# Antibody substitutions against an Oliverunavirus putative signal peptide protein

The target, a putative signal peptide protein from Oliverunavirus or possibly one domain of it: MKFIIALIIGVLYAGNVTAQNQYVSTDNYGGLVHQYIEAAEILEEFQTLVVFDKACVSACTIYLSTEYTFPKCMKKGTIFGFHKPRFTKDTKVKDQNYLDLMIRAMWNSYPQPIKDYLTIHGWPEGNKYTIMLDKDMEGVLPYC

The starting antibody Fv: VH: EVQLQESGPSLVKPSQTLSLTCSVTGDSIENKIWSWIRKFPGNKLEYMGYIFMNDFTKYHPSLKSRISITRDTSKNQYYLQLNSVTTEDTATYYCASNNLDVWGAGTTVTVSS VL: DIVLTQSPATLSVTPGDSVSLSCRASQSIRRKVHWYQQKSHESPRLLIKYAKKLESGIPSRFSGSGSGTDFTLSINSVETEDFGMYFCQQAKTRPFTFGGGTKLEIK

The two are predicted to dock like this:
């Protein structure tokens, strides 16, 4: 949960980031969708370079949305894991209409190469993931 | 303070290749997004595309078959190449930073026989 | 592609008038719109980011409003240096697109 603090420190520390305004997302296995959306809005406002390192799974893939224009790159060997959003065990009100809207919005937000890949290999529910390797992402992101 | 300056020919014949240079001072081009935009007669602006780290590029779909954006980080320059030009490519060409907050002065290119 | 429609195409005013320039998006872009001024033989100048955020060094007579699909650039008490072209730009997704512009000219 230190992502927002790290981003704020990086952005506000102008002397050290005048050449690079960046956030490194390492081994990111996701979490609550709304928290990732809030983080993405901050990254967008500051146009922060997002570096994907090792893994970007589940809610982390919100950072790949075509609705966010912040620059992004991946380290070699980074994997990207996709599954449909779902209610957590801590969700008090399970509004299926809201979940269905979120699933559609997330799908529509992905770059076309990701949609093509998920169409062929599946976009699973639950604890399974469709994995794209860095090599599969070369049309979507540059290497760092 | 970041500054951009376009350079290249002001006149190009139809079917030829238009080649422009953007020289950047005050920042390194290596790890940031750099764009080309053009303004047609009649004041219509078109985002042509960009170049990013490791020569990653994205182009406007209507230009994809004819456009190339490249760079030389040792010279801190990036380039536009537009193949097979027609009179419809007559425009003022701008280079610009990632957020389009810093623009070059622009260079007017006329495509005519 | 997200289409931006600006109106009016031309707006003729006298210095001291207050004006509003319209930009309408073909789909919701929330607040992801930027406004530029371009005077004759100059490059575009960024005035406002994200619908309402005034850029450093831009006079406070400029303001922006709107969200969703309808956006407005307002100039309170137009000055002689304000005449020129004004463009909106969607910043929701690349490739960015621009409105057709509004020419602000002296009456």
């Amino acid at each position: 949960m230190k992502f927002i603090i790290a981003l704020i420190i990086g952005v506000l520390y102008a002397g050290n980031v005048t050449a690079q305004n960046q956030y490194v997302s390492t081994d990111n296995y996701g979490g609550l969708v709304h928290q990732y959306i809030e983080a993405a809005e901050i990254l967008e406002e500051f146009q922060t370079l997002v570096v994907f390192d090792k893994a970007c799974v589940s809610a982390c893939t919100i950072y790949l949305s075509t609705e966010y224009t912040f620059p992004k790159c991946m380290k070699k060997g980074t994997i990207f894991g996709f599954h449909k959003p779902r209610f957590t065990k801590d969700t008090k009100v399970k509004d299926q209409n809201y979940l269905d809207l979120m699933i559609r919005a997330m799908w529509n937000s992905y770059p076309q190469p990701i949609k093509d890949y998920l169409t062929i290999h599946g976009w699973p529910e639950g604890n399974k993931y469709t994995i794209m390797l860095d090599k599969d992402m070369e049309g979507v992101l540059p290497y760092c | 303070e970041v500054q951009l300056q376009e350079s290249g020919p002001s006149l190009v014949k139809p079917s030829q290749t238009l080649s422009l240079t953007c020289s950047v001072t005050g920042d390194s081009i290596e790890n940031k997004i750099w764009s080309w935009i053009r303004k047609f007669p009649g004041n219509k602006l078109e985002y042509m595309g960009y170049i990013f780290m490791n020569d990653f590029t994205k182009y406007h779909p209507s230009l994809k078959s004819r456009i190339s954006i490249t760079r030389d980080t040792s010279k801190n320059q990036y380039y536009l190449q537009l193949n097979s030009v027609t009179t419809e490519d007559t425009a003022t060409y701008y280079c610009a930073s990632n957020n389009l907050d810093v623009w070059g002065a622009g260079t007017t290119v006329t495509v005519s026989s | 592609d997200i289409v931006l429609t600006q109106s009016p195409a031309t707006l003729s005013v006298t210095p001291g008038d207050s004006v509003s320039l319209s930009c309408r998006a073909s789909q919701s872009i929330r607040r992801k719109v930027h406004w530029y001024q371009q005077k004759s033989h100059e490059s575009p100048r960024l005035l406002i980011k994200y619908a309402k955020k005034l850029e450093s060094g831009i006079p406070s007579r400029f303001s922006g409003s709107g969200s969703g699909t309808d956006f407005t650039l307002s100039i309170n008490s137009v000055e002689t240096e304000d005449f020129g072209m004004y463009f909106c730009q969607q910043a929701k997704t690349r490739p960015f697109t621009f409105g057709g512009g509004t020419k602000l000219e002296i009456k």

HC and LC denote the antibody's heavy and light chains, each numbered sequentially. Every structure and binding change here is computed, not measured in a laboratory.

The site has two sides. The HC faces a largely nonpolar patch of target residues L49, P71, C73 and V140 to C144, and also reaches Q47. The LC faces the target's helical glutamates E41, E44 and E45 and its loop from T66 to T69. Each candidate is built from, and compared with, the current lead, initially the starting Fv.

## HC F52Y and M53I

Would HC F52Y with M53I be a step backward?

Prediction: Yes, binding worsens sharply.

In CDR-H2, F52 rests against target P71 and P142, while M53 reaches target L49, C73, P142 and C144. Tyrosine adds a hydroxyl to this nonpolar patch, and isoleucine is shorter and branched. The candidate cannot be placed reliably on the target, so neither substitution can be singled out. The starting Fv stays the current lead.

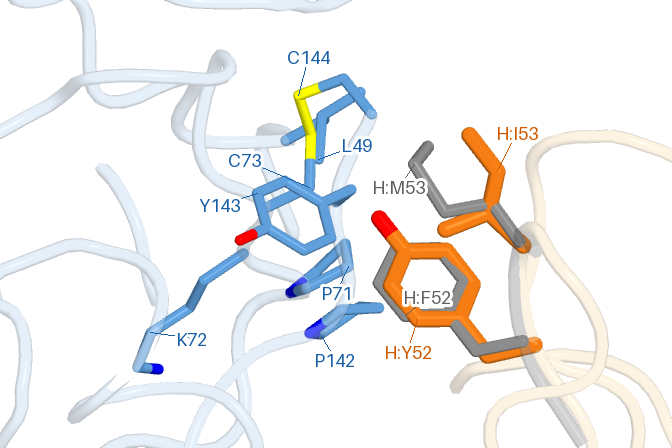
HC F52Y and M53I near target L49, P71, C73 and P142, with old side chains in gray, new ones in orange and target residues in blue. Only one of the repeated predictions is pictured each time, with dashes for its possible hydrogen bonds; a bond that most other predictions lack is treated as absent in the text.

## HC F52W and F56Y, LC R30T

Is binding gained or reduced with HC F52W and F56Y plus LC R30T?

Prediction: Greatly reduced.

Tryptophan enlarges the ring beside the two target prolines. HC F56, also in CDR-H2, lies along target V140, L141 and P142, where an added hydroxyl may lack a partner. In CDR-L1, threonine cannot replace R30's salt bridge to target E41. No dependable pose emerges to separate these effects, and the candidate is dropped.

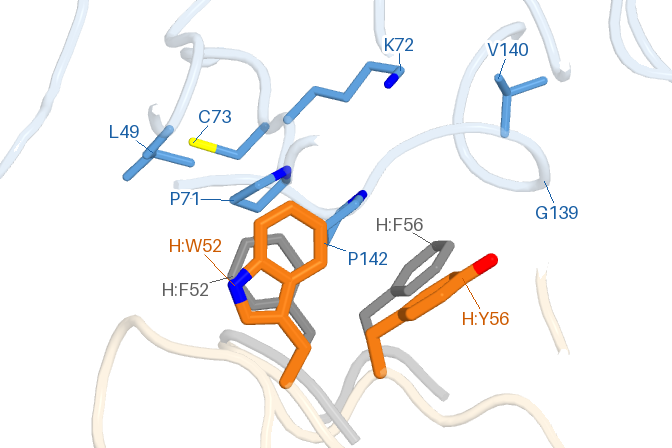
HC F52W and F56Y beside target P71, V140 and P142.

## HC N54A, LC K32Y

What would you expect from HC N54A with LC K32Y?

Prediction: Expect much weaker binding.

HC N54 in CDR-H2 hydrogen-bonds to the backbone of target Y143 and C144, and LC K32 in CDR-L1 to that of target E67. Alanine has no polar side chain, and tyrosine puts an uncharged ring among glutamates. Either could plausibly loosen the interface, though the candidate's position is too uncertain to tell. Neither is kept.

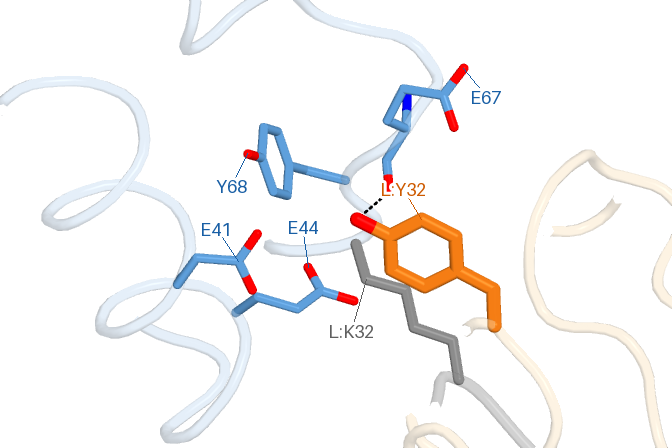
LC K32Y among target E41, E44, E67 and Y68.

## HC F52L and F56D, LC K32H

Do HC F52L and F56D with LC K32H enhance affinity, reduce it or leave it alone?

Prediction: Strongly affinity-reducing.

Both phenylalanines flanking target P142 disappear. Leucine lacks the flat face that suits proline rings, and aspartate brings charge to a nonpolar surface. At LC 32, histidine is shorter than lysine and mostly neutral. These are possible causes only, since no convincing complex forms. The current lead stands.

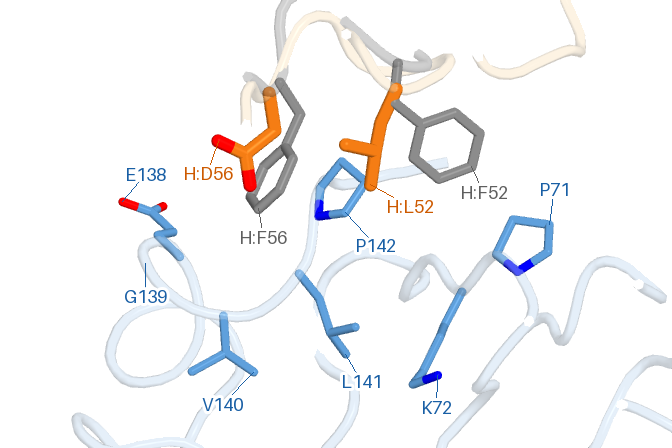
HC F52L and F56D, overlaid on the current lead's pose, near target P71, V140, L141 and P142.

## HC F52E and N54I, LC K53Y

Would HC F52E and N54I with LC K53Y set the binder back?

Prediction: Yes, a long way.

Glutamate puts a charge where F52 meets the target prolines, and isoleucine cannot make N54's side-chain hydrogen bonds. In CDR-L2, tyrosine removes the charge that pairs K53 with target E45. All three look like chemical mismatches, but without a trustworthy pose their shares are unknown. None carries forward.

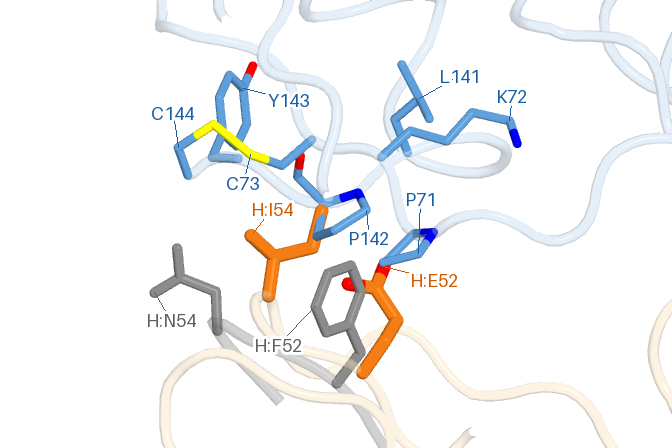
HC F52E and N54I, overlaid on the current lead's pose, near target P71, P142, Y143 and C144.

## HC N31D and K58E

Does the binder gain or lose with HC N31D and K58E?

Prediction: It gains binding.

Position 31 in CDR-H1 makes no lasting contact as either residue. In CDR-H2, K58 hydrogen-bonds to the backbone of target G139, whereas E58 has no regular partner. The contacts do not explain the gain, although it suggests that the G139 bond is dispensable. This candidate becomes the current lead, carrying both substitutions forward.

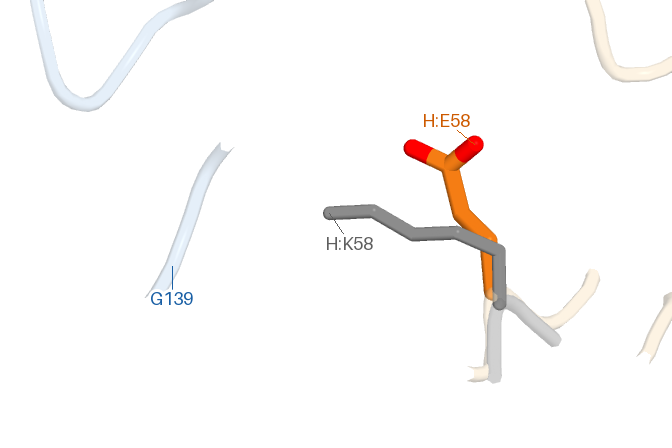
HC K58E beside target G139.

## HC M53I and D101A, LC K92I

What should happen with HC M53I and D101A plus LC K92I?

Prediction: Expect stronger binding.

HC I53 keeps methionine's contacts with target P142 and C144 but gives up L49 and C73. HC 101 in CDR-H3 stays clear of the target before and after. In CDR-L3, I92 still leans on target E67, without lysine's salt bridge. Elsewhere, LC K32 gains a salt bridge to target E41 and LC Y50 settles against target E44, which may outweigh the losses.

No single substitution can claim the credit, and all three enter the current lead. That I53 is tolerated here casts suspicion on F52Y in the first candidate, though the backgrounds differ.

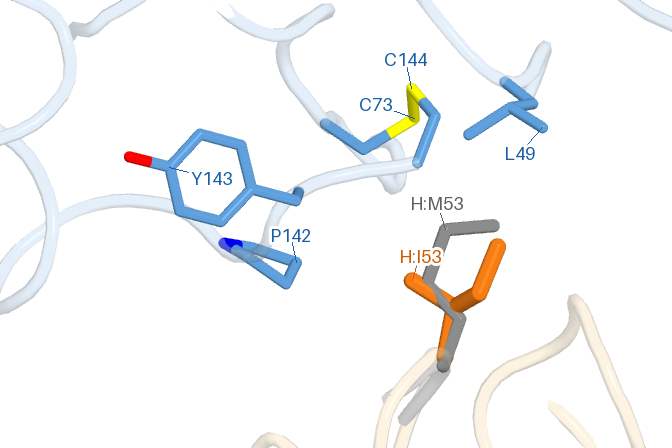
HC M53I near target L49, C73, P142 and C144.

## HC D31V and K32F, LC R30K

How would you categorise the effect of HC D31V and K32F with LC R30K on affinity?

Prediction: Affinity-reducing, by a wide margin.

In the current lead, HC D31 only grazes target L49, and its CDR-H1 neighbour K32 has no stable contact. Both become hydrophobic, while LC 30 keeps its positive charge near target E41. The old contacts offer little explanation, and the candidate finds no reliable placement. It is set aside.

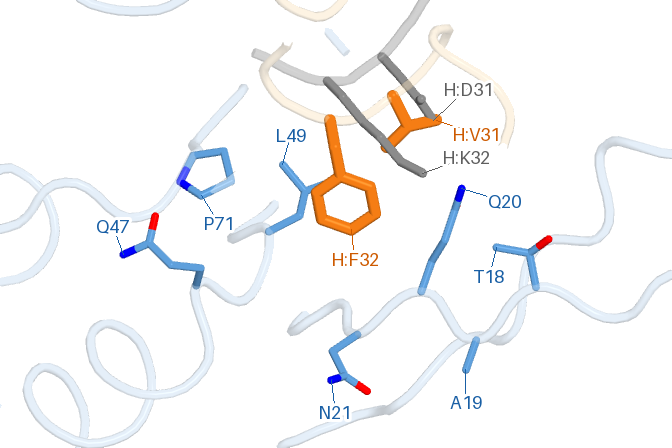
HC D31V and K32F near target N21, Q47 and L49.

## HC N54V, LC R30W

Would HC N54V with LC R30W be a step backward?

Prediction: Yes, binding falls steeply.

Valine, like alanine and isoleucine, offers no side-chain hydrogen bond to the backbone of target Y143 and C144. Tryptophan replaces the arginine paired with target E41 by a bulky ring. The binding arrangement is unresolved, but the recurring losses with nonpolar HC 54 suggest that its amide matters. The current lead is retained.

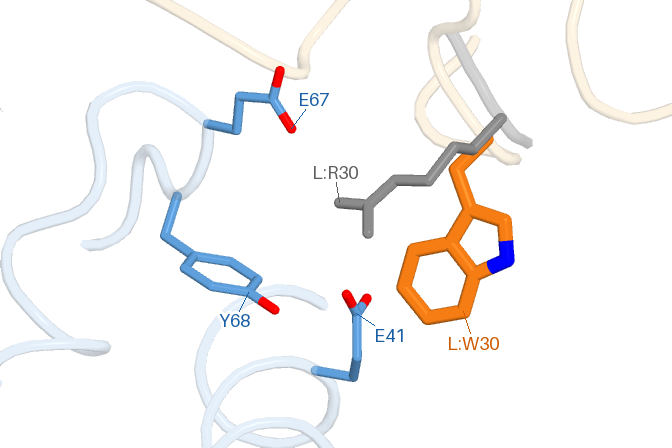
LC R30W, overlaid on the current lead's pose, near target E41, E67 and Y68.

## LC K32R, Y50E and A91E

Is binding gained or reduced with LC K32R, Y50E and A91E?

Prediction: Reduced, and heavily.

LC K32 links target E41 and the E67 backbone; arginine keeps the charge but changes the shape. Y50 in CDR-L2 lies against target E44 and E45 and hydrogen-bonds to the E44 backbone. A91 in CDR-L3 just brushes target E44 and T69. Two new glutamates here would probably be repelled, though no credible pose confirms it. All three are discarded.

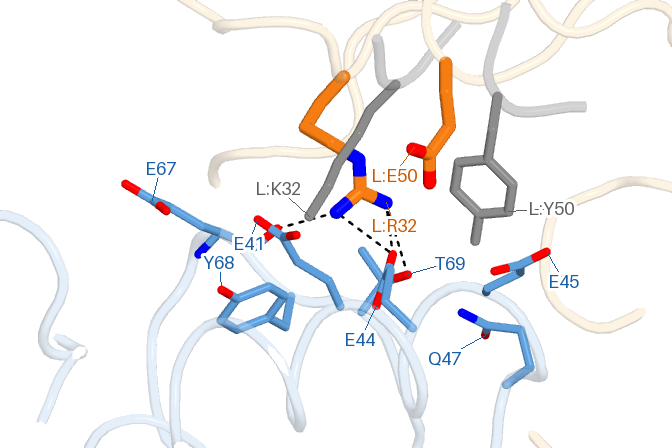
LC K32R and Y50E facing target E41, E44, E45 and E67.

## HC K32R, LC I92K and R94Y

What would you expect from HC K32R with LC I92K and R94Y?

Prediction: Expect far weaker binding.

HC R32 makes new hydrogen bonds to the backbone of target N21 and Q47, and LC K92 restores the salt bridge to target E67. HC D31 and F52 also gain contact with target L49, and HC I53 with target C73.

However, in CDR-L3, R94 rests on target T69 and hydrogen-bonds to its backbone, while Y94 hardly reaches it. LC T93 loses its bond to the target's T66 backbone, and HC F56 leaves target V140. The hold on the T66 to T69 loop may matter more than the added contacts. The current lead is unchanged.

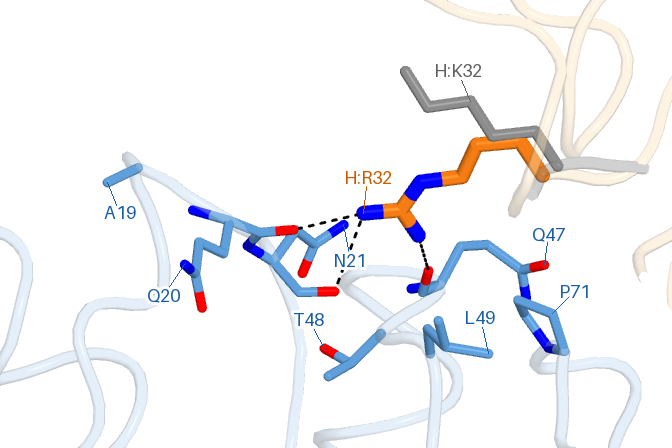
HC K32R near target N21, Q47 and L49.

## LC K32Q, R94I and F96Y

Are LC K32Q, R94I and F96Y together affinity-enhancing, affinity-reducing or affinity-neutral?

Prediction: Markedly affinity-reducing.

Glutamine cannot form K32's salt bridge to target E41. Isoleucine lacks R94's reach and polar tip, and tyrosine adds a hydroxyl where F96 in CDR-L3 meets target T69. Disturbing that loop again is a plausible cause, but the candidate has no well-defined pose. It is not adopted.

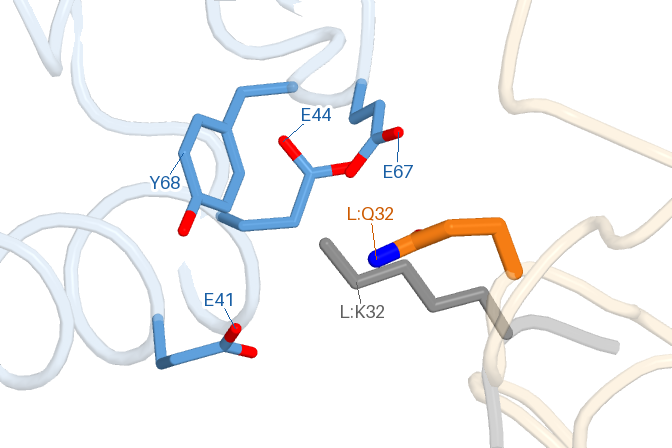
LC K32Q among target E41, E44, E67 and Y68.

## LC Y50V and K53D

Would LC Y50V with K53D move the binder backward?

Prediction: Yes, binding is much worse.

Valine removes the ring that covers target E44 and E45. Aspartate reverses the charge of K53, which lies against E45 and forms a salt bridge with it. Lost surface and repulsion are both reasonable inferences, although the complex cannot be modelled with confidence. Both original residues stay.

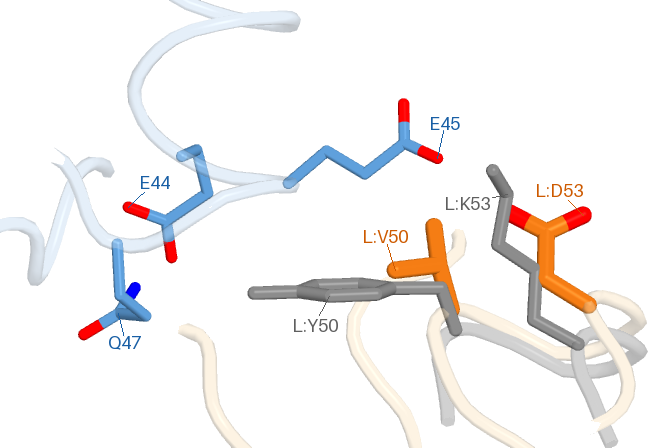
LC Y50V and K53D facing target E44, E45 and Q47.

## LC R30Y and V33L

Is binding gained or reduced with LC R30Y and V33L?

Prediction: Neither; it is about the same.

Y30 gives up the salt bridge to target E41 and only skims target E67. Position 33, also in CDR-L1, makes no consistent contact as valine or leucine. The R30 salt bridge therefore seems dispensable in this background, and the earlier losses involving LC 30 may stem from the accompanying substitutions. The current lead stays.

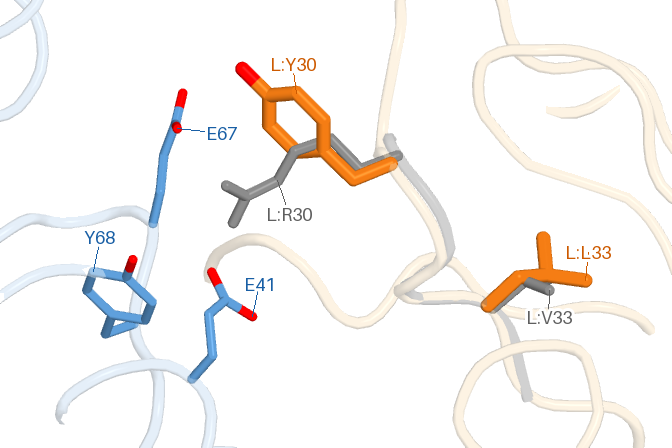
LC R30Y and V33L near target E41, E67 and Y68.

## The resulting design

The best design overall: VH: EVQLQESGPSLVKPSQTLSLTCSVTGDSIEDKIWSWIRKFPGNKLEYMGYIFINDFTEYHPSLKSRISITRDTSKNQYYLQLNSVTTEDTATYYCASNNLAVWGAGTTVTVSS VL: DIVLTQSPATLSVTPGDSVSLSCRASQSIRRKVHWYQQKSHESPRLLIKYAKKLESGIPSRFSGSGSGTDFTLSINSVETEDFGMYFCQQAITRPFTFGGGTKLEIK

It carries HC N31D, M53I, K58E and D101A with LC K92I. Its predicted binding is far better than the starting Fv's, and the modelled interface is moderately confident.

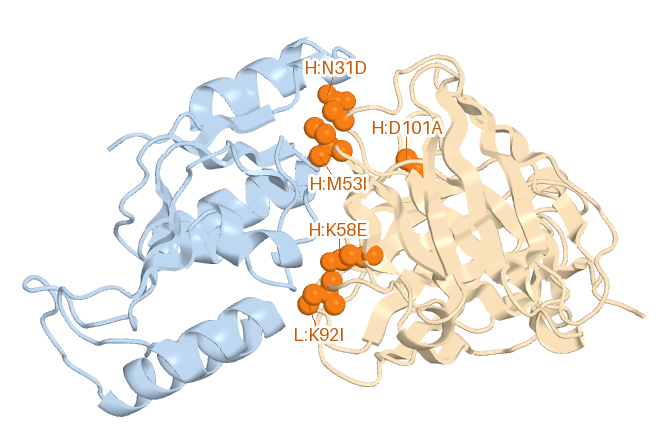
The whole final complex, with the target in pale blue, the binder in pale orange and side chains that differ from the start as orange spheres.

## What this target wants

Every candidate combines substitutions, so preferences at single positions are inferences.

On the nonpolar side, the predictions favor phenylalanine at HC 52 and 56 around target P142, a hydrophobic residue such as isoleucine at HC 53, and asparagine at HC 54 for the backbone of target Y143 and C144. HC I33 against target P71 and HC N98 and N99 at target Q47 also contribute contacts, but are untested.

On the acidic side, they favor lysine at LC 32 and 53 for target E41 and E45, tyrosine at LC 50 across target E44 and E45, and LC T93, R94 and F96 along the target's T66 to T69 loop. Positive charge appears optional at HC 58, LC 30 and LC 92.

The predictions argue against acidic residues facing the target glutamates, charged or reshaped replacements for the two HC phenylalanines, a nonpolar HC 54, and trading the hold on T66 and T69 for extra contacts elsewhere.